# Designing a Minibinder Against a Cupin Protein

The target is a cupin domain-containing protein from Amycolatopsis, or possibly one domain of it.

Target sequence: MSLVTLSEAPAIDNNNGFVFRPLAVPSRGSTELAIWQLEVAPGAKSERHTVSKEEVFLLRAGSISIEVGDEAHSPAVGDAVILPPETPLLLSNPGDEPAVLTVCTSRGIEGKLNGMVIAPPWAQ

The site includes a hydrophobic stretch of target strands, made up of L113, M116, V117 and I118. Target loops add I12 to N15, E47, N114, G115, A119 to W122, and Q124. The binder is a helical protein of 67 residues.

Starting design: QTRLERYLSQLQNIERQMKDVAKKMKARKEKGLPPDKILEAQMNMLMTAYKWFYEQAEKAQAELLSQ

Co-folded model of the target and the binder:
Amino acid sequence: MSLVTLSEAPAIDNNNGFVFRPLAVPSRGSTELAIWQLEVAPGAKSERHTVSKEEVFLLRAGSISIEVGDEAHSPAVGDAVILPPETPLLLSNPGDEPAVLTVCTSRGIEGKLNGMVIAPPWAQ
Amino acid sequence: QTRLERYLSQLQNIERQMKDVAKKMKARKEKGLPPDKILEAQMNMLMTAYKWFYEQAEKAQAELLSQ
């Protein structure tokens, strides 16, 4: 089946204002890519961390601050931000409305925080 | 059974990491130090991932048993 629907995607809530909905991921039929929707609640802020492969963040709605290494970016809706592998990332929503992003990466990406290495469930 | 094996392997890895984080949290508590924000974030992520991989392993096992 080549069509995957967002309406049928399970929600993975990290209980810190980030909700991930797997879209085109291996468990749903992709072979090379992992793509999910990310919703970031107003005021939510991630830990600074790295990932093992390139990620691309596409802003679909709201506003978001994306720190890539030492650079902070505030993309407009429709813009893309490229995160190279092993580069510090911090996501924060300083606004009053939810931010909605599409995140694209390669199958097998791992997240890293303070020596912890984990396969993100939303990319499986 | 490759899919089930991958999920079980991930659960074992997550459990090992949860033990390591819990040990560090216990050591801080025994020293009278406040909870570490980073250790709490690590544990939160590990618990989120554990729940997902556990559910996938249950589904994969149920599919095998229904054959």
């Amino acid at each position: 089946m080549s069509l995957v629907t967002l309406s049928e995607a399970p929600a993975i809530d990290n209980n810190n204002g980030f909700v991930f909905r797997p879209l085109a991921v291996p468990s749903r039929g992709s072979t090379e890519l992992a793509i999910w929707q990310l919703e970031v609640a107003p005021g939510a802020k991630s830990e600074r961390h790295t990932v093992s492969k390139e990620e691309v963040f596409l802003l679909r709605a709201g506003s978001i601050s994306i720190e890539v290494g030492d650079e902070a970016h505030s993309p407009a809706v429709g813009d893309a931000v490229i995160l190279p592998p092993e580069t510090p990332l911090l996501l924060s929503n300083p606004g009053d409305e939810p931010a909605v992003l599409t995140v694209c990466t390669s199958r097998g990406i791992e997240g890293k925080l303070n020596g912890m290495v984990i396969a993100p469930p939303w990319a499986q | 059974q490759t899919r089930l094996e991958r999920y079980l392997s991930q659960l074992q890895n997550i459990e090992r990491q949860m033990k390591d984080v819990a040990k560090k949290m216990k050591a801080r508590k025994e020293k009278g130090l406040p909870p570490d924000k980073i250790l709490e974030a690590q544990m939160n992520m590990l618990m989120t991932a554990y729940k997902w991989f556990y559910e996938q392993a249950e589904k994969a096992q149920a599919e095998l048993l229904s054959q």

All structures and outcomes here come from computational prediction, and none has been measured. Substitutions always refer to the binder, and each round is built on and compared with the best design so far.

## Round 1

Problem: What does A49L, in helix 2, do to the design?

Solution: The calculation strongly disfavors it. Binder A49 rests against target I118 and P121, whereas the leucine variant cannot be placed reliably on the target. The larger side chain probably lacks room.

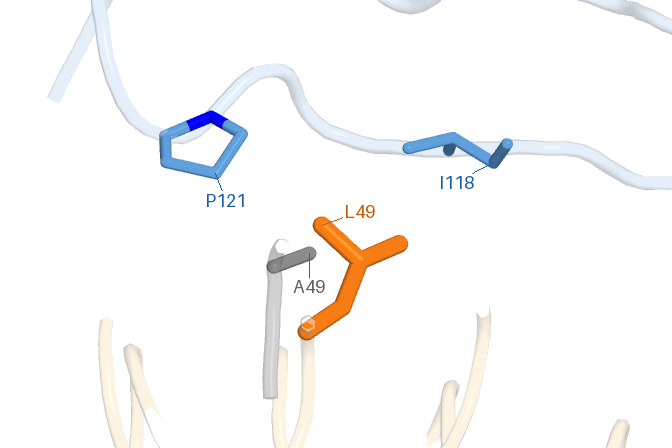
A49L beside target I118 and P121, with the old side chain gray, the new one orange and target residues blue. The close-ups each come from a single predicted structure, whose polar contacts are dashed; the discussion ignores those that don't recur across predictions.

## Round 2

Problem: How does L46F, an aromatic substitution in helix 2, fare?

Solution: It is strongly disfavored. Leucine touches target M116, and phenylalanine reaches I118 too. Binder V21 also gains contact with target M116, but binder M45 loses both that residue and target P121. The ring may win its contacts by displacing a neighbor.

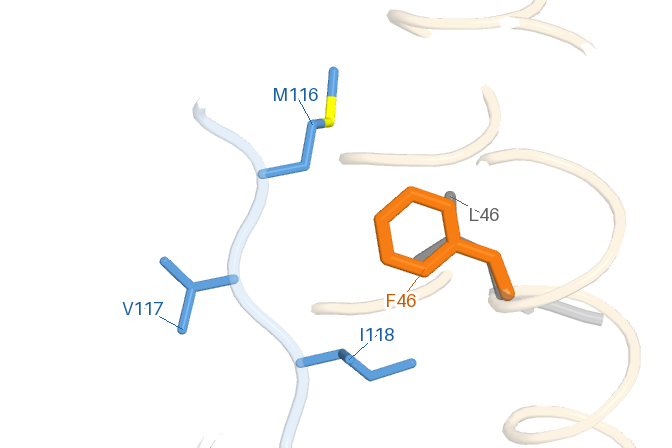
L46F with target M116, V117 and I118.

## Round 3

Problem: What happens with I38H+T48Y+W52L, all in helix 2?

Solution: The combination is strongly disfavored. Originally, binder I38 meets target N114, binder T48 skims the loop around target N14, and binder W52 lies against target I12, P121 and Q124. The variant has no dependable binding pose, and no single substitution can be blamed.

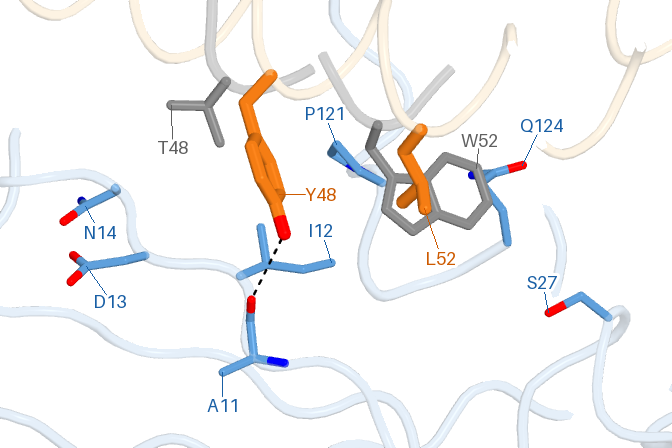
W52L and T48Y near target I12, N14, P121 and Q124.

## Round 4

Problem: How does the calculation judge T48I, in helix 2?

Solution: It favors the substitution, which is carried forward. Threonine only brushes target I12, D13, N14 and P121, while isoleucine settles against N14. Both side chains are beta-branched, so removing the polar hydroxyl may be what suits this spot.

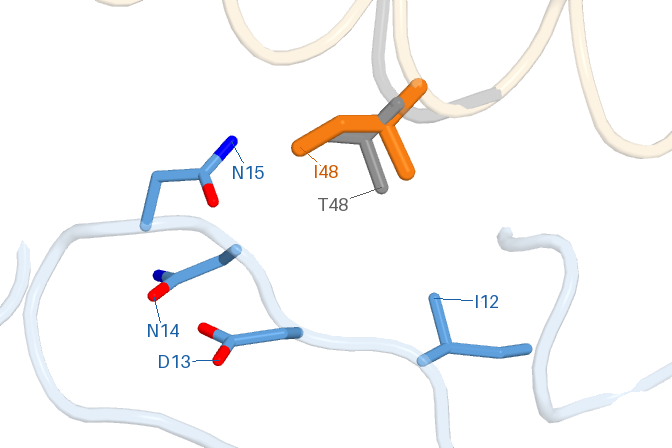
T48I beside target I12, D13, N14 and N15.

## Round 5

Problem: What follows from R3M+Q17R+L46Y, spanning both helices?

Solution: This set is strongly disfavored. Binder position 3 makes no lasting contact either way. Binder Q17 hydrogen-bonds to the backbone of target V117, but arginine only grazes that region. Tyrosine keeps leucine's contact with target M116, adds I118 and bonds to the V117 backbone itself. The lost glutamine bond and the bulky ring are both plausible causes.

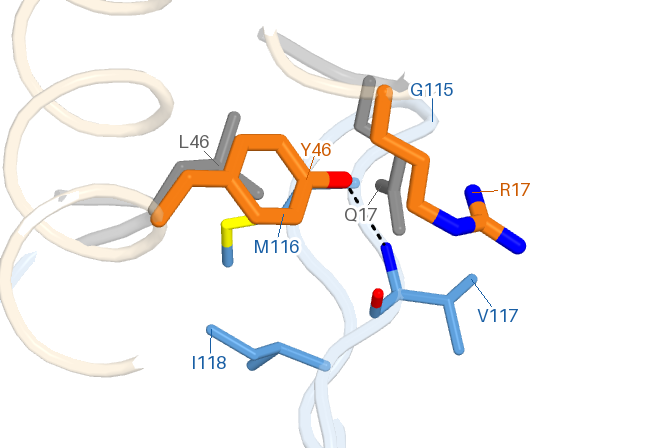
L46Y and Q17R with target G115 through I118.

## Round 6

Problem: Does F53Y, which adds a hydroxyl in helix 2, change the picture?

Solution: The calculation is indifferent, so binder F53 stays. Tyrosine preserves the contact with target Q124 and adds a hydrogen bond to the backbone of target A119. Binder Q17 and L46 also pick up target M116 and I118, respectively. Extra contacts need not mean a better design.

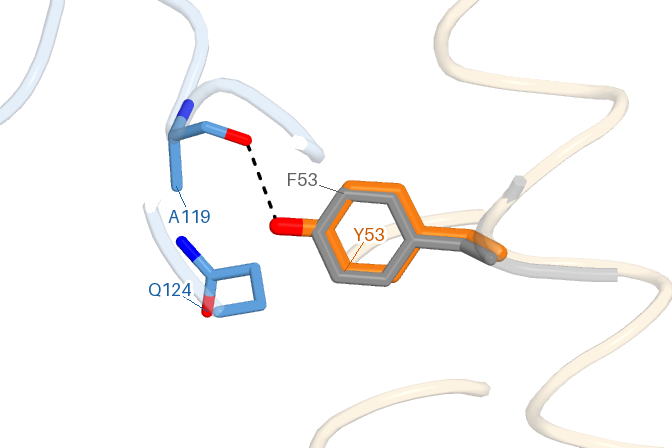
F53Y with target A119 and Q124.

## Round 7

Problem: What is the effect of Q42M, in helix 2?

Solution: It is neither favored nor disfavored, and is not kept. Glutamine hydrogen-bonds to the backbones of target L113 and N114 and touches L113 and M116. Methionine lies against all three without those bonds, suggesting an even trade of polar contact for nonpolar packing.

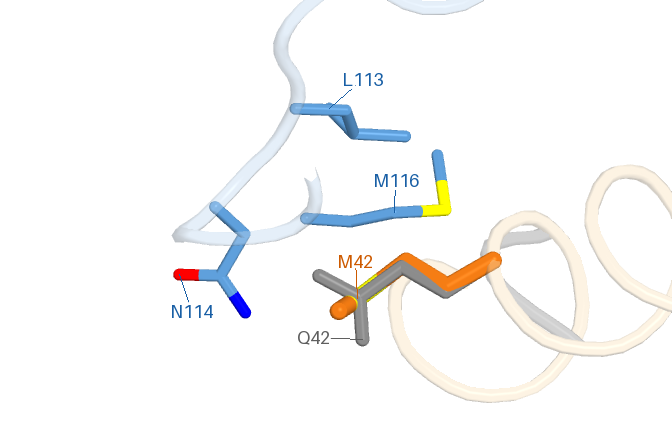
Q42M with target L113, N114 and M116.

## Round 8

Problem: How does I48V, a smaller side chain in helix 2, compare?

Solution: It comes out about level, and isoleucine remains. Valine only skims target N14 and its surroundings, and binder I38 loses target L113. Valine is threonine's size yet matches isoleucine's result, so nonpolar character seems to matter more here than reach.

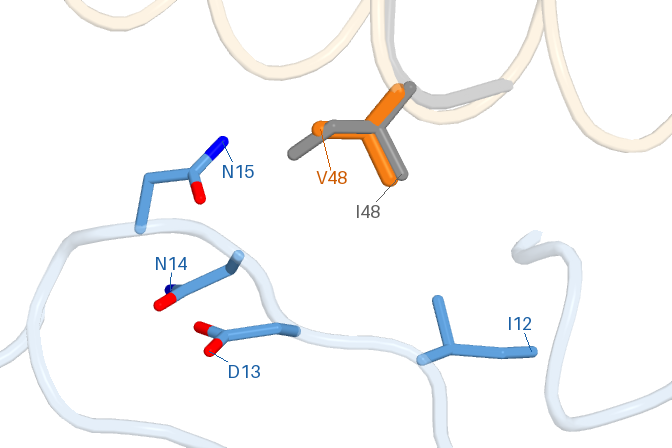
I48V beside target I12 through N15.

## Round 9

Problem: What does the calculation make of R6W+Q42M+F53Y?

Solution: The trio is favored and becomes the best design so far. In helix 1, tryptophan gives up arginine's hydrogen bond to target Q124 and only lightly touches A119 and Q124. Methionine again trades backbone bonds for packing, tyrosine again bonds to target A119, and the gains at binder Q17 and L46 return. Q42M and F53Y are each neutral alone and R6W is untested alone, so the credit belongs to the combination.

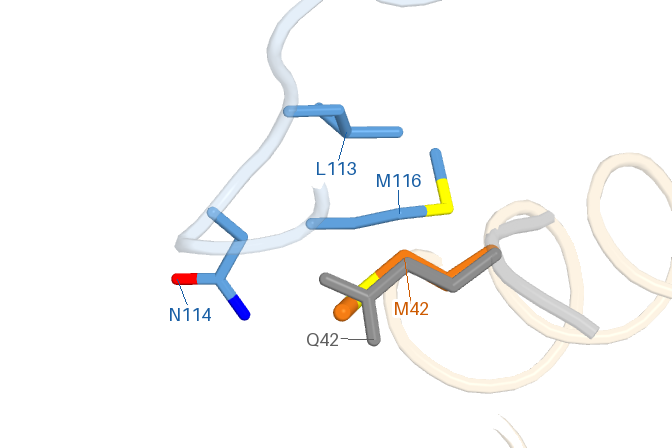
Q42M among target L113, N114 and M116.

## Round 10

Problem: Does K31S, which removes a charge from helix 1, matter?

Solution: The calculation shows no real preference, and lysine stays. Neither side chain consistently reaches the target, which probably explains the result. Binder I38 loses target L113 at no evident cost.

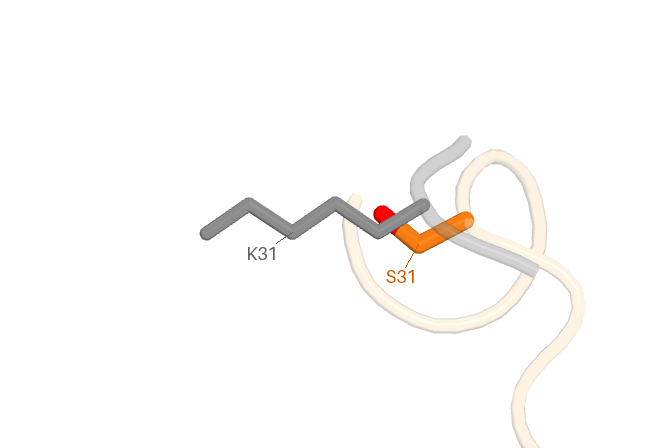
K31S, with no target residue close enough to be drawn.

## Round 11

Problem: What comes of Q17V, in helix 1?

Solution: Valine is disfavored. It retains contact with target M116, but its side chain cannot hydrogen-bond to the V117 backbone. Binder M45 also loses target M116 and I118, and binder A49 loses target I118. Glutamine's bond may help seat both helices against the strand.

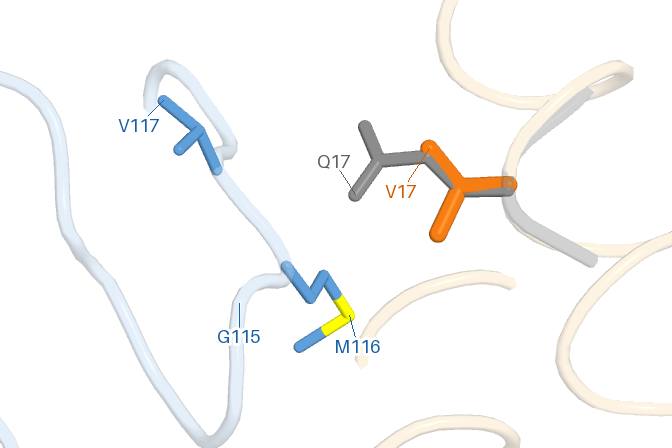
Q17V with target G115, M116 and V117.

## Round 12

Problem: How does K37R+I48R+W52L, along helix 2, turn out?

Solution: It is strongly disfavored. Beforehand, binder K37 grazes target E47, binder I48 meets target N14, and binder W52 spans target I12, P121 and Q124. Afterward, no trustworthy pose emerges. W52L also appears in round 3, which casts suspicion on losing the broad ring, although a charge at position 48 could contribute.

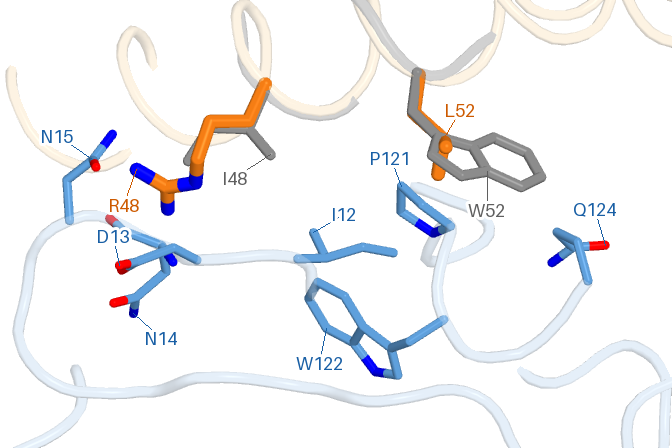
W52L and I48R, laid onto the earlier design's pose, near target I12, N14, P121 and Q124.

## Round 13

Problem: Where does L39Y+M45Q+L46A, in helix 2, leave the design?

Solution: It stands about where it was, and the set is not adopted. Tyrosine brushes target N114, where leucine has no regular contact. Glutamine gives up methionine's close fit with target M116, I118 and W122, and alanine keeps M116 but loses I118. The contacts do not explain why these losses are tolerated.

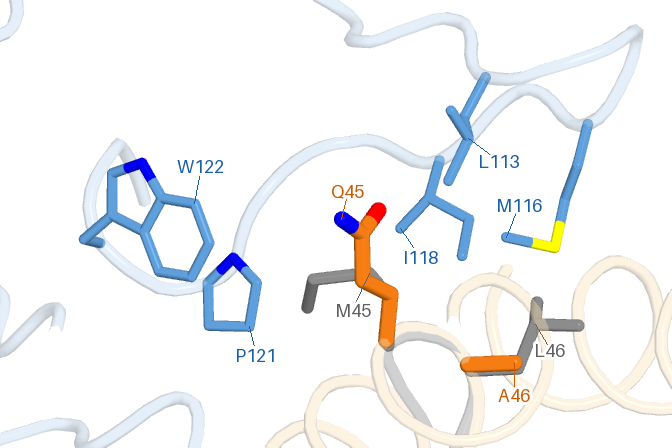
M45Q and L46A near target L113, M116, I118 and W122.

## Round 14

Problem: What happens when Q17G removes a side chain from helix 1?

Solution: The calculation disfavors it. The contact with target M116 and the bond to V117 both vanish, and binder M45 and A49 again lose strand contacts. Glycine may also loosen the helix, but valine's similar result points to the missing hydrogen bond.

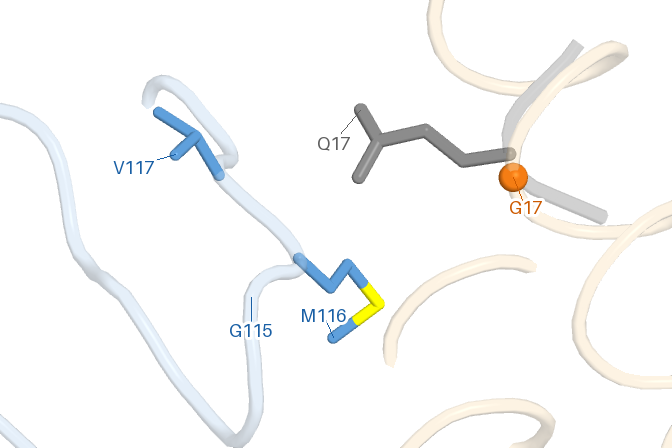
Q17G beside target G115, M116 and V117.

## Round 15

Problem: How is Q17D+I38D+Y53Q judged?

Solution: The set is strongly disfavored. Binder D17 and Q53 lack their predecessors' backbone bonds to target V117 and A119. Binder D38 still meets target L113 and N114, even bonding to N114, but puts a negative charge near target E47. Packing also shifts at binder L39, M42 and M45. Lost bonds and repulsion may both contribute.

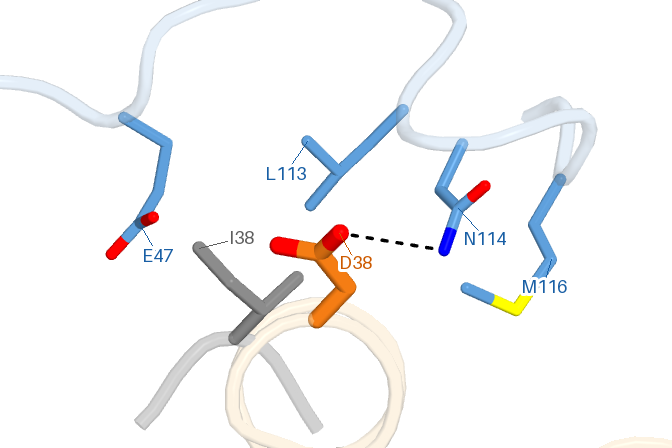
I38D with target E47, L113, N114 and M116.

## Round 16

Problem: What does A49F, a ring in helix 2, bring?

Solution: Phenylalanine is strongly disfavored. It keeps alanine's contacts with target I118 and P121 and adds W122, while binder N13, I14 and Y53 gain contacts. However, binder M45 loses target I118 and W122, and binder I38 loses target L113. The ring appears to wedge the interface into a different arrangement.

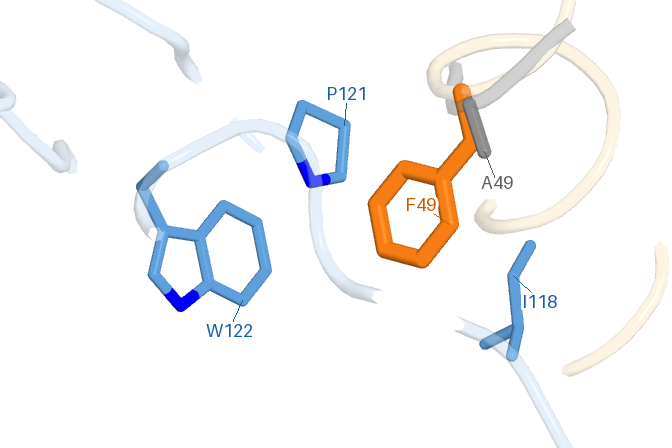
A49F with target I118, P121 and W122.

## Round 17

Problem: How does the flexible side chain of A49M fare?

Solution: It is disfavored, though less severely than leucine or phenylalanine. Like alanine, methionine touches target I118 and P121, but binder I38 and L46 lose target L113 and I118, respectively. Flexibility may soften the cost of excess bulk.

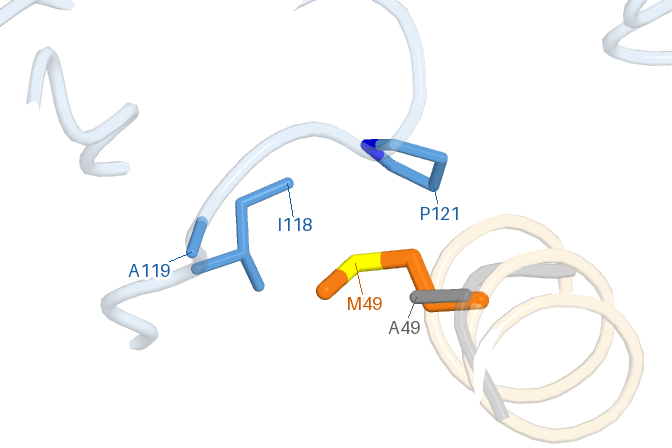
A49M with target I118, A119 and P121.

## The final design

The best design overall comes from round 9. It carries R6W+Q42M+T48I+F53Y, is favored over the start, and has a confidently predicted interface.

Final sequence: QTRLEWYLSQLQNIERQMKDVAKKMKARKEKGLPPDKILEAMMNMLMIAYKWYYEQAEKAQAELLSQ

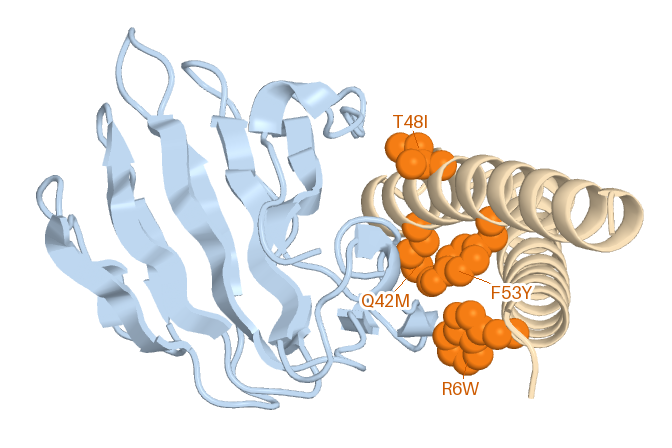
The final complex, with the target pale blue, the binder pale orange and side chains that differ from the start as orange spheres.

## What this target wants

The predictions favor a largely nonpolar face on helix 2. Binder I38, M42, M45 and L46 cover the target's hydrophobic strands, binder A41 rests against target E47, and binder N44 bonds to the backbone of target N14. From helix 1, glutamine is preferred at position 17, apparently for its bond to the backbone of target V117.

The calculation favors isoleucine or valine at binder position 48 and alanine at 49, opposite target I118 and P121. Binder W52 seems worth keeping, although it is never changed alone. Binder position 42 accepts glutamine or methionine, and 53 accepts phenylalanine or tyrosine; methionine and tyrosine are favored together alongside W6.

The predictions argue against enlarging binder A49, placing an aromatic ring at 46 or removing the hydrogen bond at 17. Less certainly, they discourage shrinking binder W52 or putting an acidic side chain near target E47.